# Nanobody variants against a heavy-metal-associated domain

Our target is a bacterial heavy-metal-associated domain-containing protein.

Target sequence: MKKLIFLSLFFSILNAYEYTLEVPKMHCPLCTAIVRKALLKIDGVTKVNVSLDTKNAIIKSDKELNESMINQALFDTGYQGILK

Starting nanobody, numbered sequentially along the chain: EVQLVESGGGLVQPGGSLRLSCAASGRTSDINSMAWYRQAPGKGRELVAGINVAGRTRYADSVKGRFTISRDNAKNTLYLQMNSLRPEDTAVYYCAAFALDFLGDGPDDFELKDYWGQGTLVTVSS

Structure prediction before any mutation:
Amino acid sequence: MKKLIFLSLFFSILNAYEYTLEVPKMHCPLCTAIVRKALLKIDGVTKVNVSLDTKNAIIKSDKELNESMINQALFDTGYQGILK
Amino acid sequence: EVQLVESGGGLVQPGGSLRLSCAASGRTSDINSMAWYRQAPGKGRELVAGINVAGRTRYADSVKGRFTISRDNAKNTLYLQMNSLRPEDTAVYYCAAFALDFLGDGPDDFELKDYWGQGTLVTVSS
């Protein structure tokens, strides 16, 4: 009788949290790239999609975040975000 | 490239005041924020105060209400007014600037790069 080798699915816990962040002062493509890179530096953040049309950043993270942590990460960019 | 030169450190009695200055030169138009950090003997470097391009400020809890960060954009100079100084404020104070460093033409072809001055010693002692 052959036993099925079960590969562990380590990927199933990725992107456990998703946040929508409004960044109303973004007005150019460089602005969106600056915000994206700063948010990606936050411990636990795995993906960031930024839209200039909506002025929103969609943040995927495997750790819980709050608005204070996010705005601390954005401080050096000069932008400020509001969690929706 | 950005160069930073601090000045204004020295020996002061407890309760006294000092004003630190940091002159920025080079590609100063790329600076997004500036800050003061300090390092006491045997300790890591810690944030003291920061100011960003939007003019917002932040302070370490230990200095809030006693220290004031400010910037003169026309002179490219950062200041730290330090009042009511305590012995625990003794440290080397470093000016820092955080600027965009463009690597190419793509929309993500940059990084946020840090620049540091040489430090200025502040000693608070009777």

Every structure here, and every rise or fall in binding, is a computational prediction that no measurement has confirmed.

## Step 1: Ile51→Trp/Arg58→Trp/Pro107→Trp

We begin with three tryptophans in the binder, and computed binding goes down. In the starting design, Arg58 of CDR2 lies against the target's Phe75 and forms a salt bridge with its Asp76. Ile51 and Pro107 only graze the target, at Phe75 and Ala33 respectively.

Tryptophan is bulky and cannot replace arginine's charge, which may explain the drop, but the variant has no reliable modelled position to inspect. The starting design remains the parent, the best so far and the one we build on.

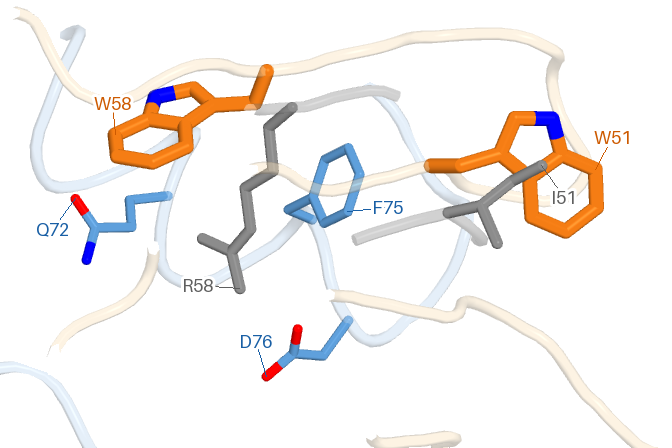
Arg58→Trp and Ile51→Trp, with old side chains in gray, new ones in orange, and the target's Gln72, Phe75 and Asp76 in blue. Dashes in these pictures mark polar contacts in a single prediction; only those that persist from model to model count as bonds in the text.

## Step 2: Val53→Asn/Arg56→Asp/Pro107→Val

Computed binding goes down with this trio too. The parent's Arg56, in CDR2, hydrogen-bonds to the backbone of the target's Gly78 and Tyr79 and rests on its Gln80, while Val53 just brushes the target nearby. Aspartate reverses the charge and cannot donate such bonds. But with three mutations and an uncertain pose, we cannot assign the loss to one.

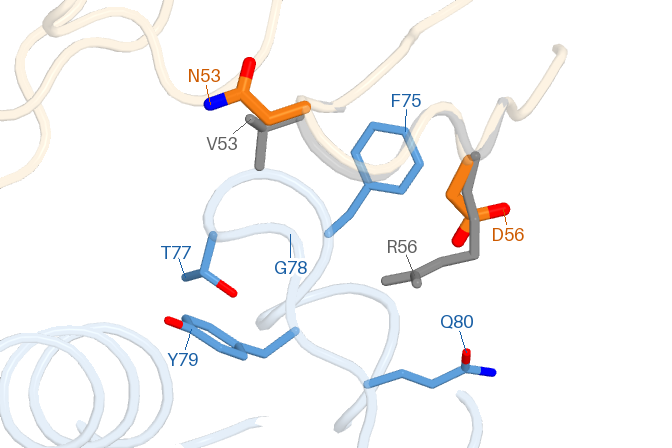
Arg56→Asp and Val53→Asn, laid onto the parent's pose beside the target's Phe75 and Thr77 through Gln80.

## Step 3: Arg58→Leu/Leu100→Asp/Phe102→Tyr

This combination also sends computed binding down. In the parent's CDR3, Leu100 and Phe102 cover two hydrophobic helical residues of the target, Ile34 and Leu30. A charge beside the target's Ile34 is plausibly costly, as is giving up the binder's Arg58 salt bridge, though the variant cannot be placed well enough to check.

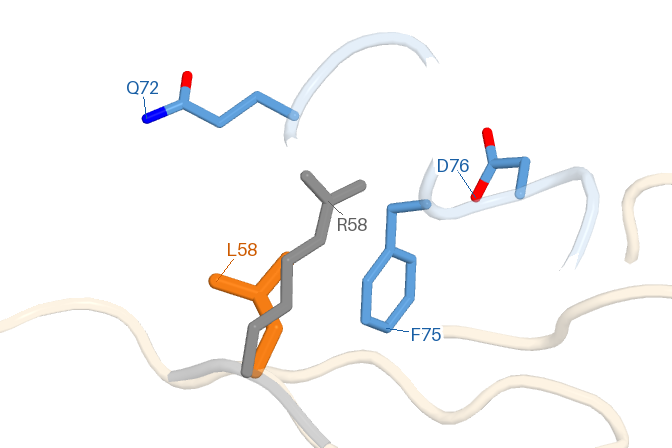
Arg58→Leu, overlaid on the parent's pose, with the target's Gln72, Phe75 and Asp76.

## Step 4: Gly50→Asn/Arg58→Leu/Leu100→Gly

Here computed binding again goes down, and the pose is unresolved. Asparagine adds a side chain where the binder's Gly50 sits close to the target's Phe75, glycine removes the one that covered the target's Ile34, and leucine takes away the charge of Arg58. Any of these could contribute.

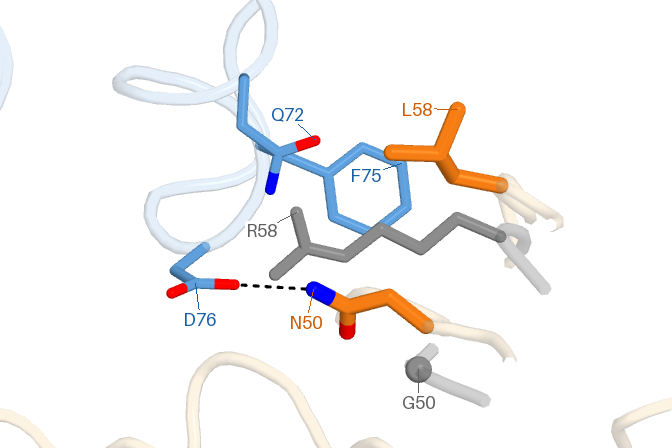
Arg58→Leu and Gly50→Asn near the target's Gln72, Phe75 and Asp76.

## Step 5: Arg58→Phe

Now Arg58 changes alone, and computed binding goes down. You might expect a new ring to suit the target's Phe75, yet no dependable pose emerges. Arginine offers both a flat surface for that ring and a positive charge for the target's Asp76. Phenylalanine offers only the surface, so we infer that the charge matters, which also fits the tryptophan and leucine variants.

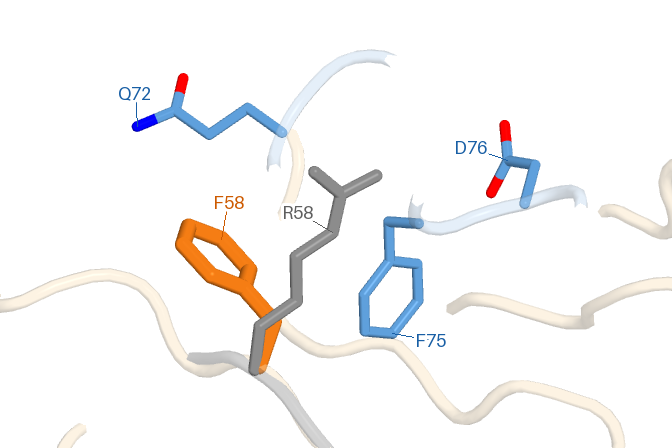
Arg58→Phe, placed on the parent's pose, facing the target's Gln72, Phe75 and Asp76.

## Step 6: Ile51→Val/Arg58→Leu/Leu112→Asn

With these three mutations, computed binding goes down. The parent's Ile51 and Leu112 make only glancing contact, with the target's Phe75 and Lys41 respectively. The variant's placement is uncertain, but after the previous step, losing Arg58 is the natural suspect. We are still working from the starting design.

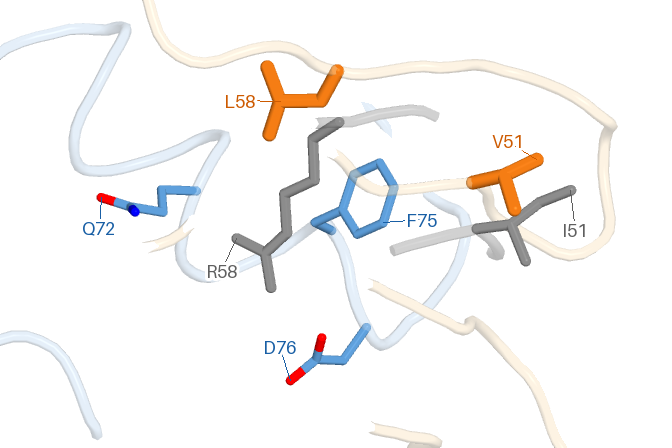
Arg58→Leu and Ile51→Val alongside the target's Gln72, Phe75 and Asp76.

## Step 7: Leu112→Phe

Put phenylalanine at position 112 of CDR3, and computed binding goes up. Leucine hardly reaches the target's Lys41, whereas the larger ring settles against it. Remember that lysine carries its charge at the end of a long hydrocarbon stem, a good partner for a ring. Better packing is the likely explanation, and this variant becomes the parent.

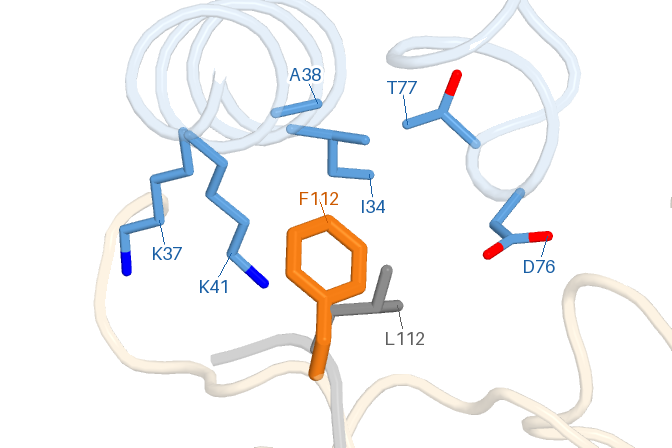
Leu112→Phe among the target's Ile34, Lys37, Ala38, Lys41, Asp76 and Thr77.

## Step 8: Ser33→Thr

Threonine adds a single methyl group in CDR1, and computed binding goes down sharply. The parent's Ser33 sits against the target's Asp76 and hydrogen-bonds to it. Threonine keeps the hydroxyl, so its branch may crowd the site or turn that hydroxyl away. Without a trustworthy pose, this remains an inference.

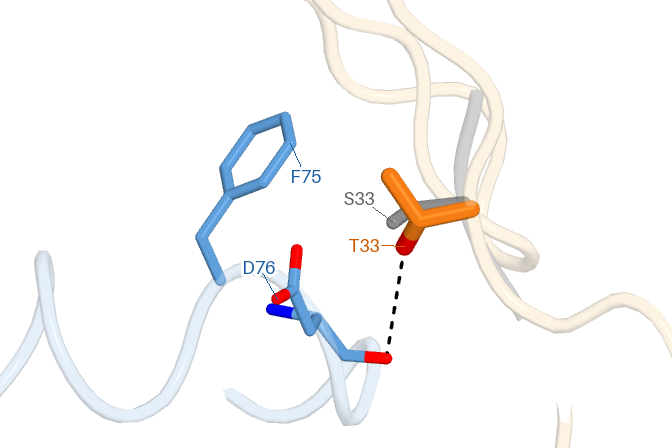
Ser33→Thr next to the target's Phe75 and Asp76.

## Step 9: Ser33→His/Arg56→Thr/Thr57→Tyr

Computed binding goes far down for this set, and the model settles on no clear arrangement. In this parent, Arg56 hydrogen-bonds to the target's Gln80, and Thr57 skims its Phe75. Histidine puts a whole ring where the binder's small Ser33 meets the target's Asp76. Crowding there would fit the previous step, although the other mutations may share the blame.

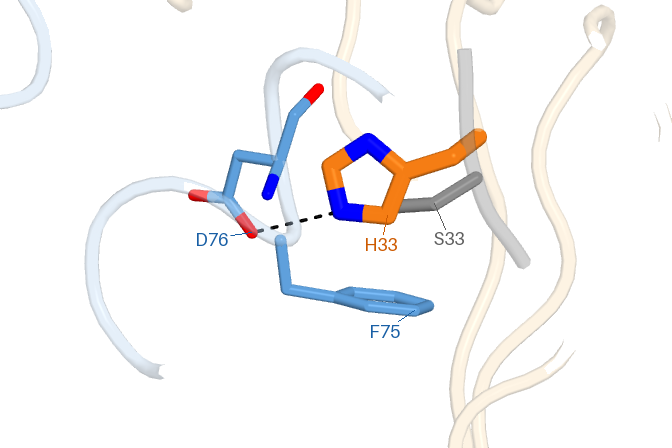
Ser33→His with the target's Phe75 and Asp76.

## Step 10: Val53→Ile/Phe98→Leu/Pro107→Val

These three hydrophobic swaps take computed binding up. In the current parent, Pro107 lies against the target's Pro29, and valine reaches its Leu30 as well. Leu98 keeps phenylalanine's contact with the target's Asp76, and Ile53 stays at the fringe, near the target's Thr77 and Gly78.

The added contact may help, but the most visible change need not be the cause. All three mutations pass into the new parent.

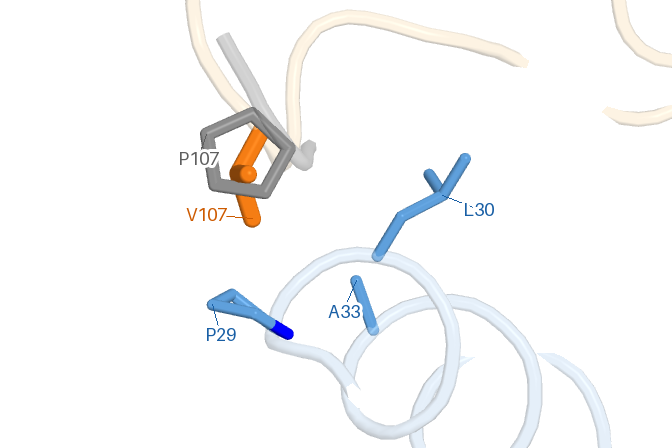
Pro107→Val beside the target's Pro29, Leu30 and Ala33.

## Step 11: Thr57→Val/Leu100→Ile

Two conservative mutations follow, and computed binding goes down. The binder's residue 57 still grazes the target's Phe75, and residue 100 still covers its Ile34. The contacts don't explain this result, and we keep the parent.

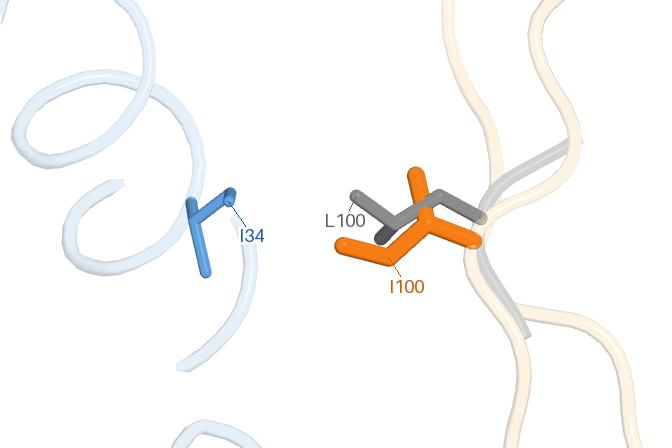
Leu100→Ile against the target's Ile34.

## Step 12: Arg56→Gly

Remove the side chain of Arg56 altogether, and computed binding is about level. The hydrogen bonds to the target's Gly78 and Tyr79 disappear, along with the packing against its Gln80, leaving faint contact with its Phe75. Perhaps those bonds only just repay the cost of ordering a flexible arginine and stripping away its water. The parent keeps Arg56.

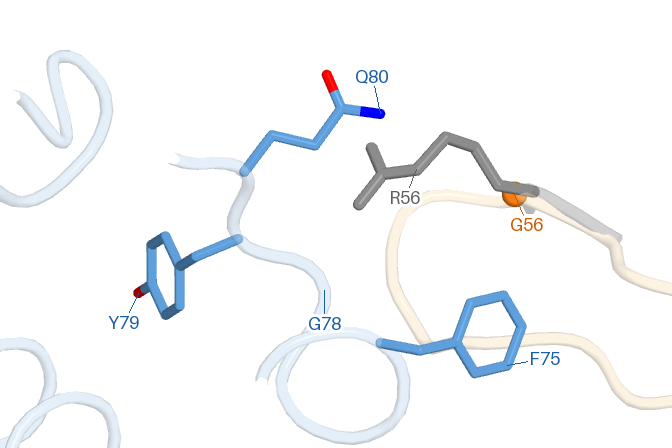
Arg56→Gly near the target's Phe75, Gly78, Tyr79 and Gln80.

## Step 13: Thr57→Ser

With serine at position 57, computed binding holds roughly steady. Either residue only brushes the target's Phe75, so the missing methyl group seems to matter little. The parent is unchanged.

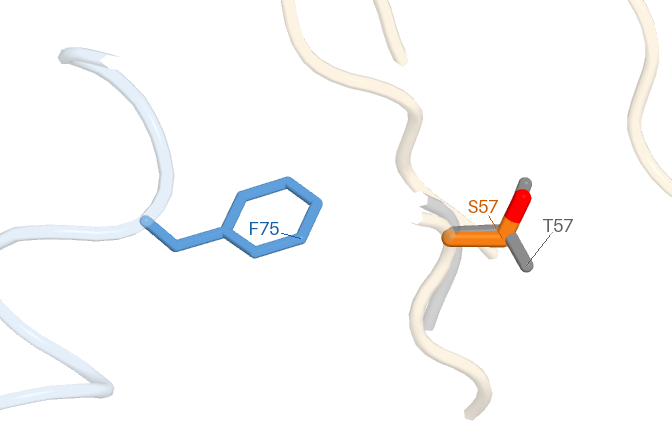
Thr57→Ser and the target's Phe75.

## Step 14: Arg56→Ser/Phe110→Leu

This pair drives computed binding steeply down. The parent's Phe110, in CDR3, spreads across the target's Leu30, Ala33, Ile34 and Lys37. Leucine keeps the backbone hydrogen bond to Lys37 but packs against only Ala33 and Ile34. Its neighbours suffer too: the binder's Val107 leaves the target's Pro29, and Asp108 loses its salt bridge to the target's Arg36 and its backbone bond to Lys37.

Ser56 gives up the same contacts that glycine did at little cost. That points to Phe110→Leu as the likelier cause, perhaps because the ring holds this stretch of CDR3 in place.

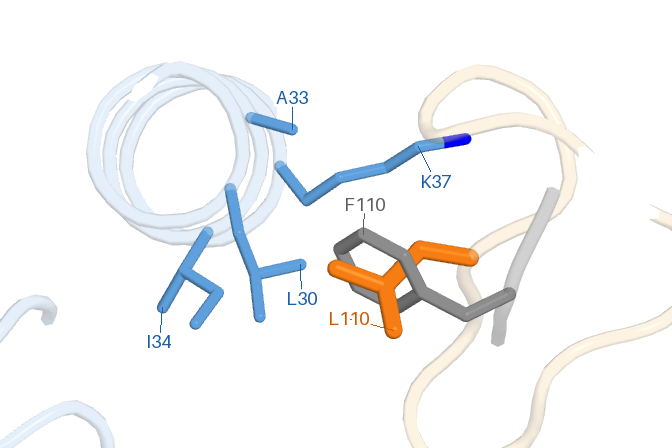
Phe110→Leu over the target's Leu30, Ala33, Ile34 and Lys37.

## Step 15: Asn32→Leu/Val107→Pro

Leucine enters CDR1, proline returns to CDR3, and computed binding goes up by a wide margin. The contacts offer little explanation. Leu32, like asparagine, scarcely meets the target's Asp76 and Thr77, while Pro107 keeps the target's Pro29 and gives up its Leu30.

Either mutation might favor a loop shape suited to the target, but we cannot separate them. Both carry forward into the new parent.

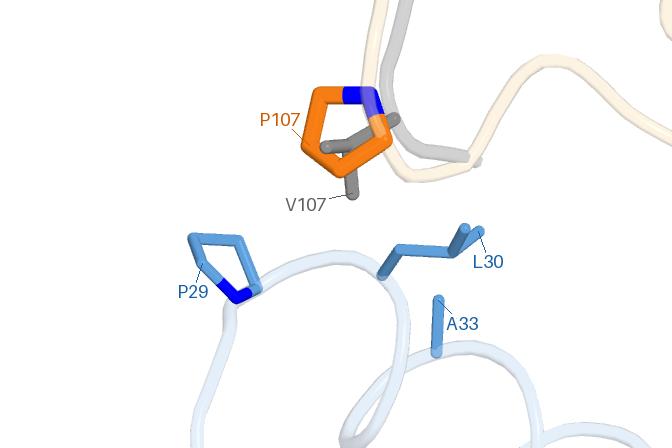
Val107→Pro facing the target's Pro29, Leu30 and Ala33.

## Step 16: Gly50→Leu/Asp108→Thr

Against that parent, this pair brings computed binding down. There is new packing: the binder's Leu50, Thr108 and Asn52 meet the target's Phe75, Ala33 and Asp76, respectively. But the salt bridges from the binder's Asp108 to the target's Arg36 and from its Arg58 to the target's Asp76 are gone, and Pro107 leaves the target's Pro29. The extra packing apparently fails to compensate, so neither mutation is kept.

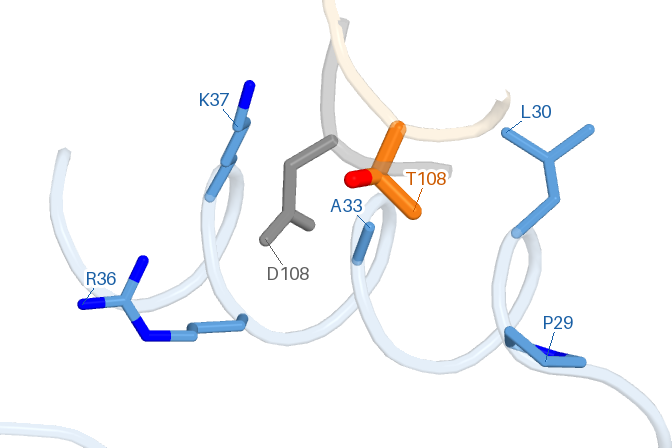
Asp108→Thr with the target's Pro29, Leu30, Ala33, Arg36 and Lys37.

## Asn32→Leu/Val53→Ile/Phe98→Leu/Leu112→Phe together

Our best design is the one from step 15, with these four mutations and the original Pro107. Its computed binding is far above that of the start, and its interface is predicted with confidence.

Final sequence: EVQLVESGGGLVQPGGSLRLSCAASGRTSDILSMAWYRQAPGKGRELVAGINIAGRTRYADSVKGRFTISRDNAKNTLYLQMNSLRPEDTAVYYCAALALDFLGDGPDDFEFKDYWGQGTLVTVSS

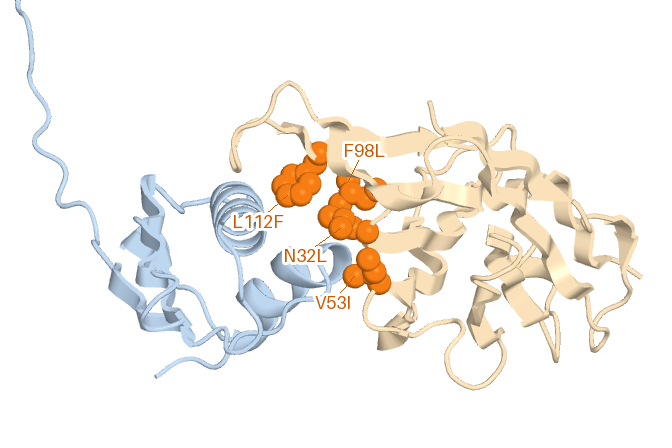
The whole final complex, with the target in pale blue, the binder in pale orange, and side chains that differ from the start as orange spheres.

So what does this target want? Along its helical surface from Pro29 to Lys41, the predictions favor a largely hydrophobic CDR3, with aromatic rings at binder positions 110 and 112. In the final model, Phe112 lies across the target's Ile34, Lys37, Ala38 and Lys41. The binder's Leu100, Phe102 and Pro107 complete the patch, and its acidic Asp108 pairs with the target's Arg36.

Around the target's Phe75 and Asp76, the predictions favor a small hydrogen-bonding serine at binder position 33 and a positive arginine at 58, with Asn52 bonding to the target's backbone. The binder's Leu32, Ile53 and Leu98 belong to favored combinations, though their separate worth is unknown, and positions 56 and 57 tolerate smaller residues.

To keep predicted binding high, avoid enlarging Ser33, replacing Arg58 with a hydrophobic residue, shrinking Phe110, or trading salt bridges for extra packing.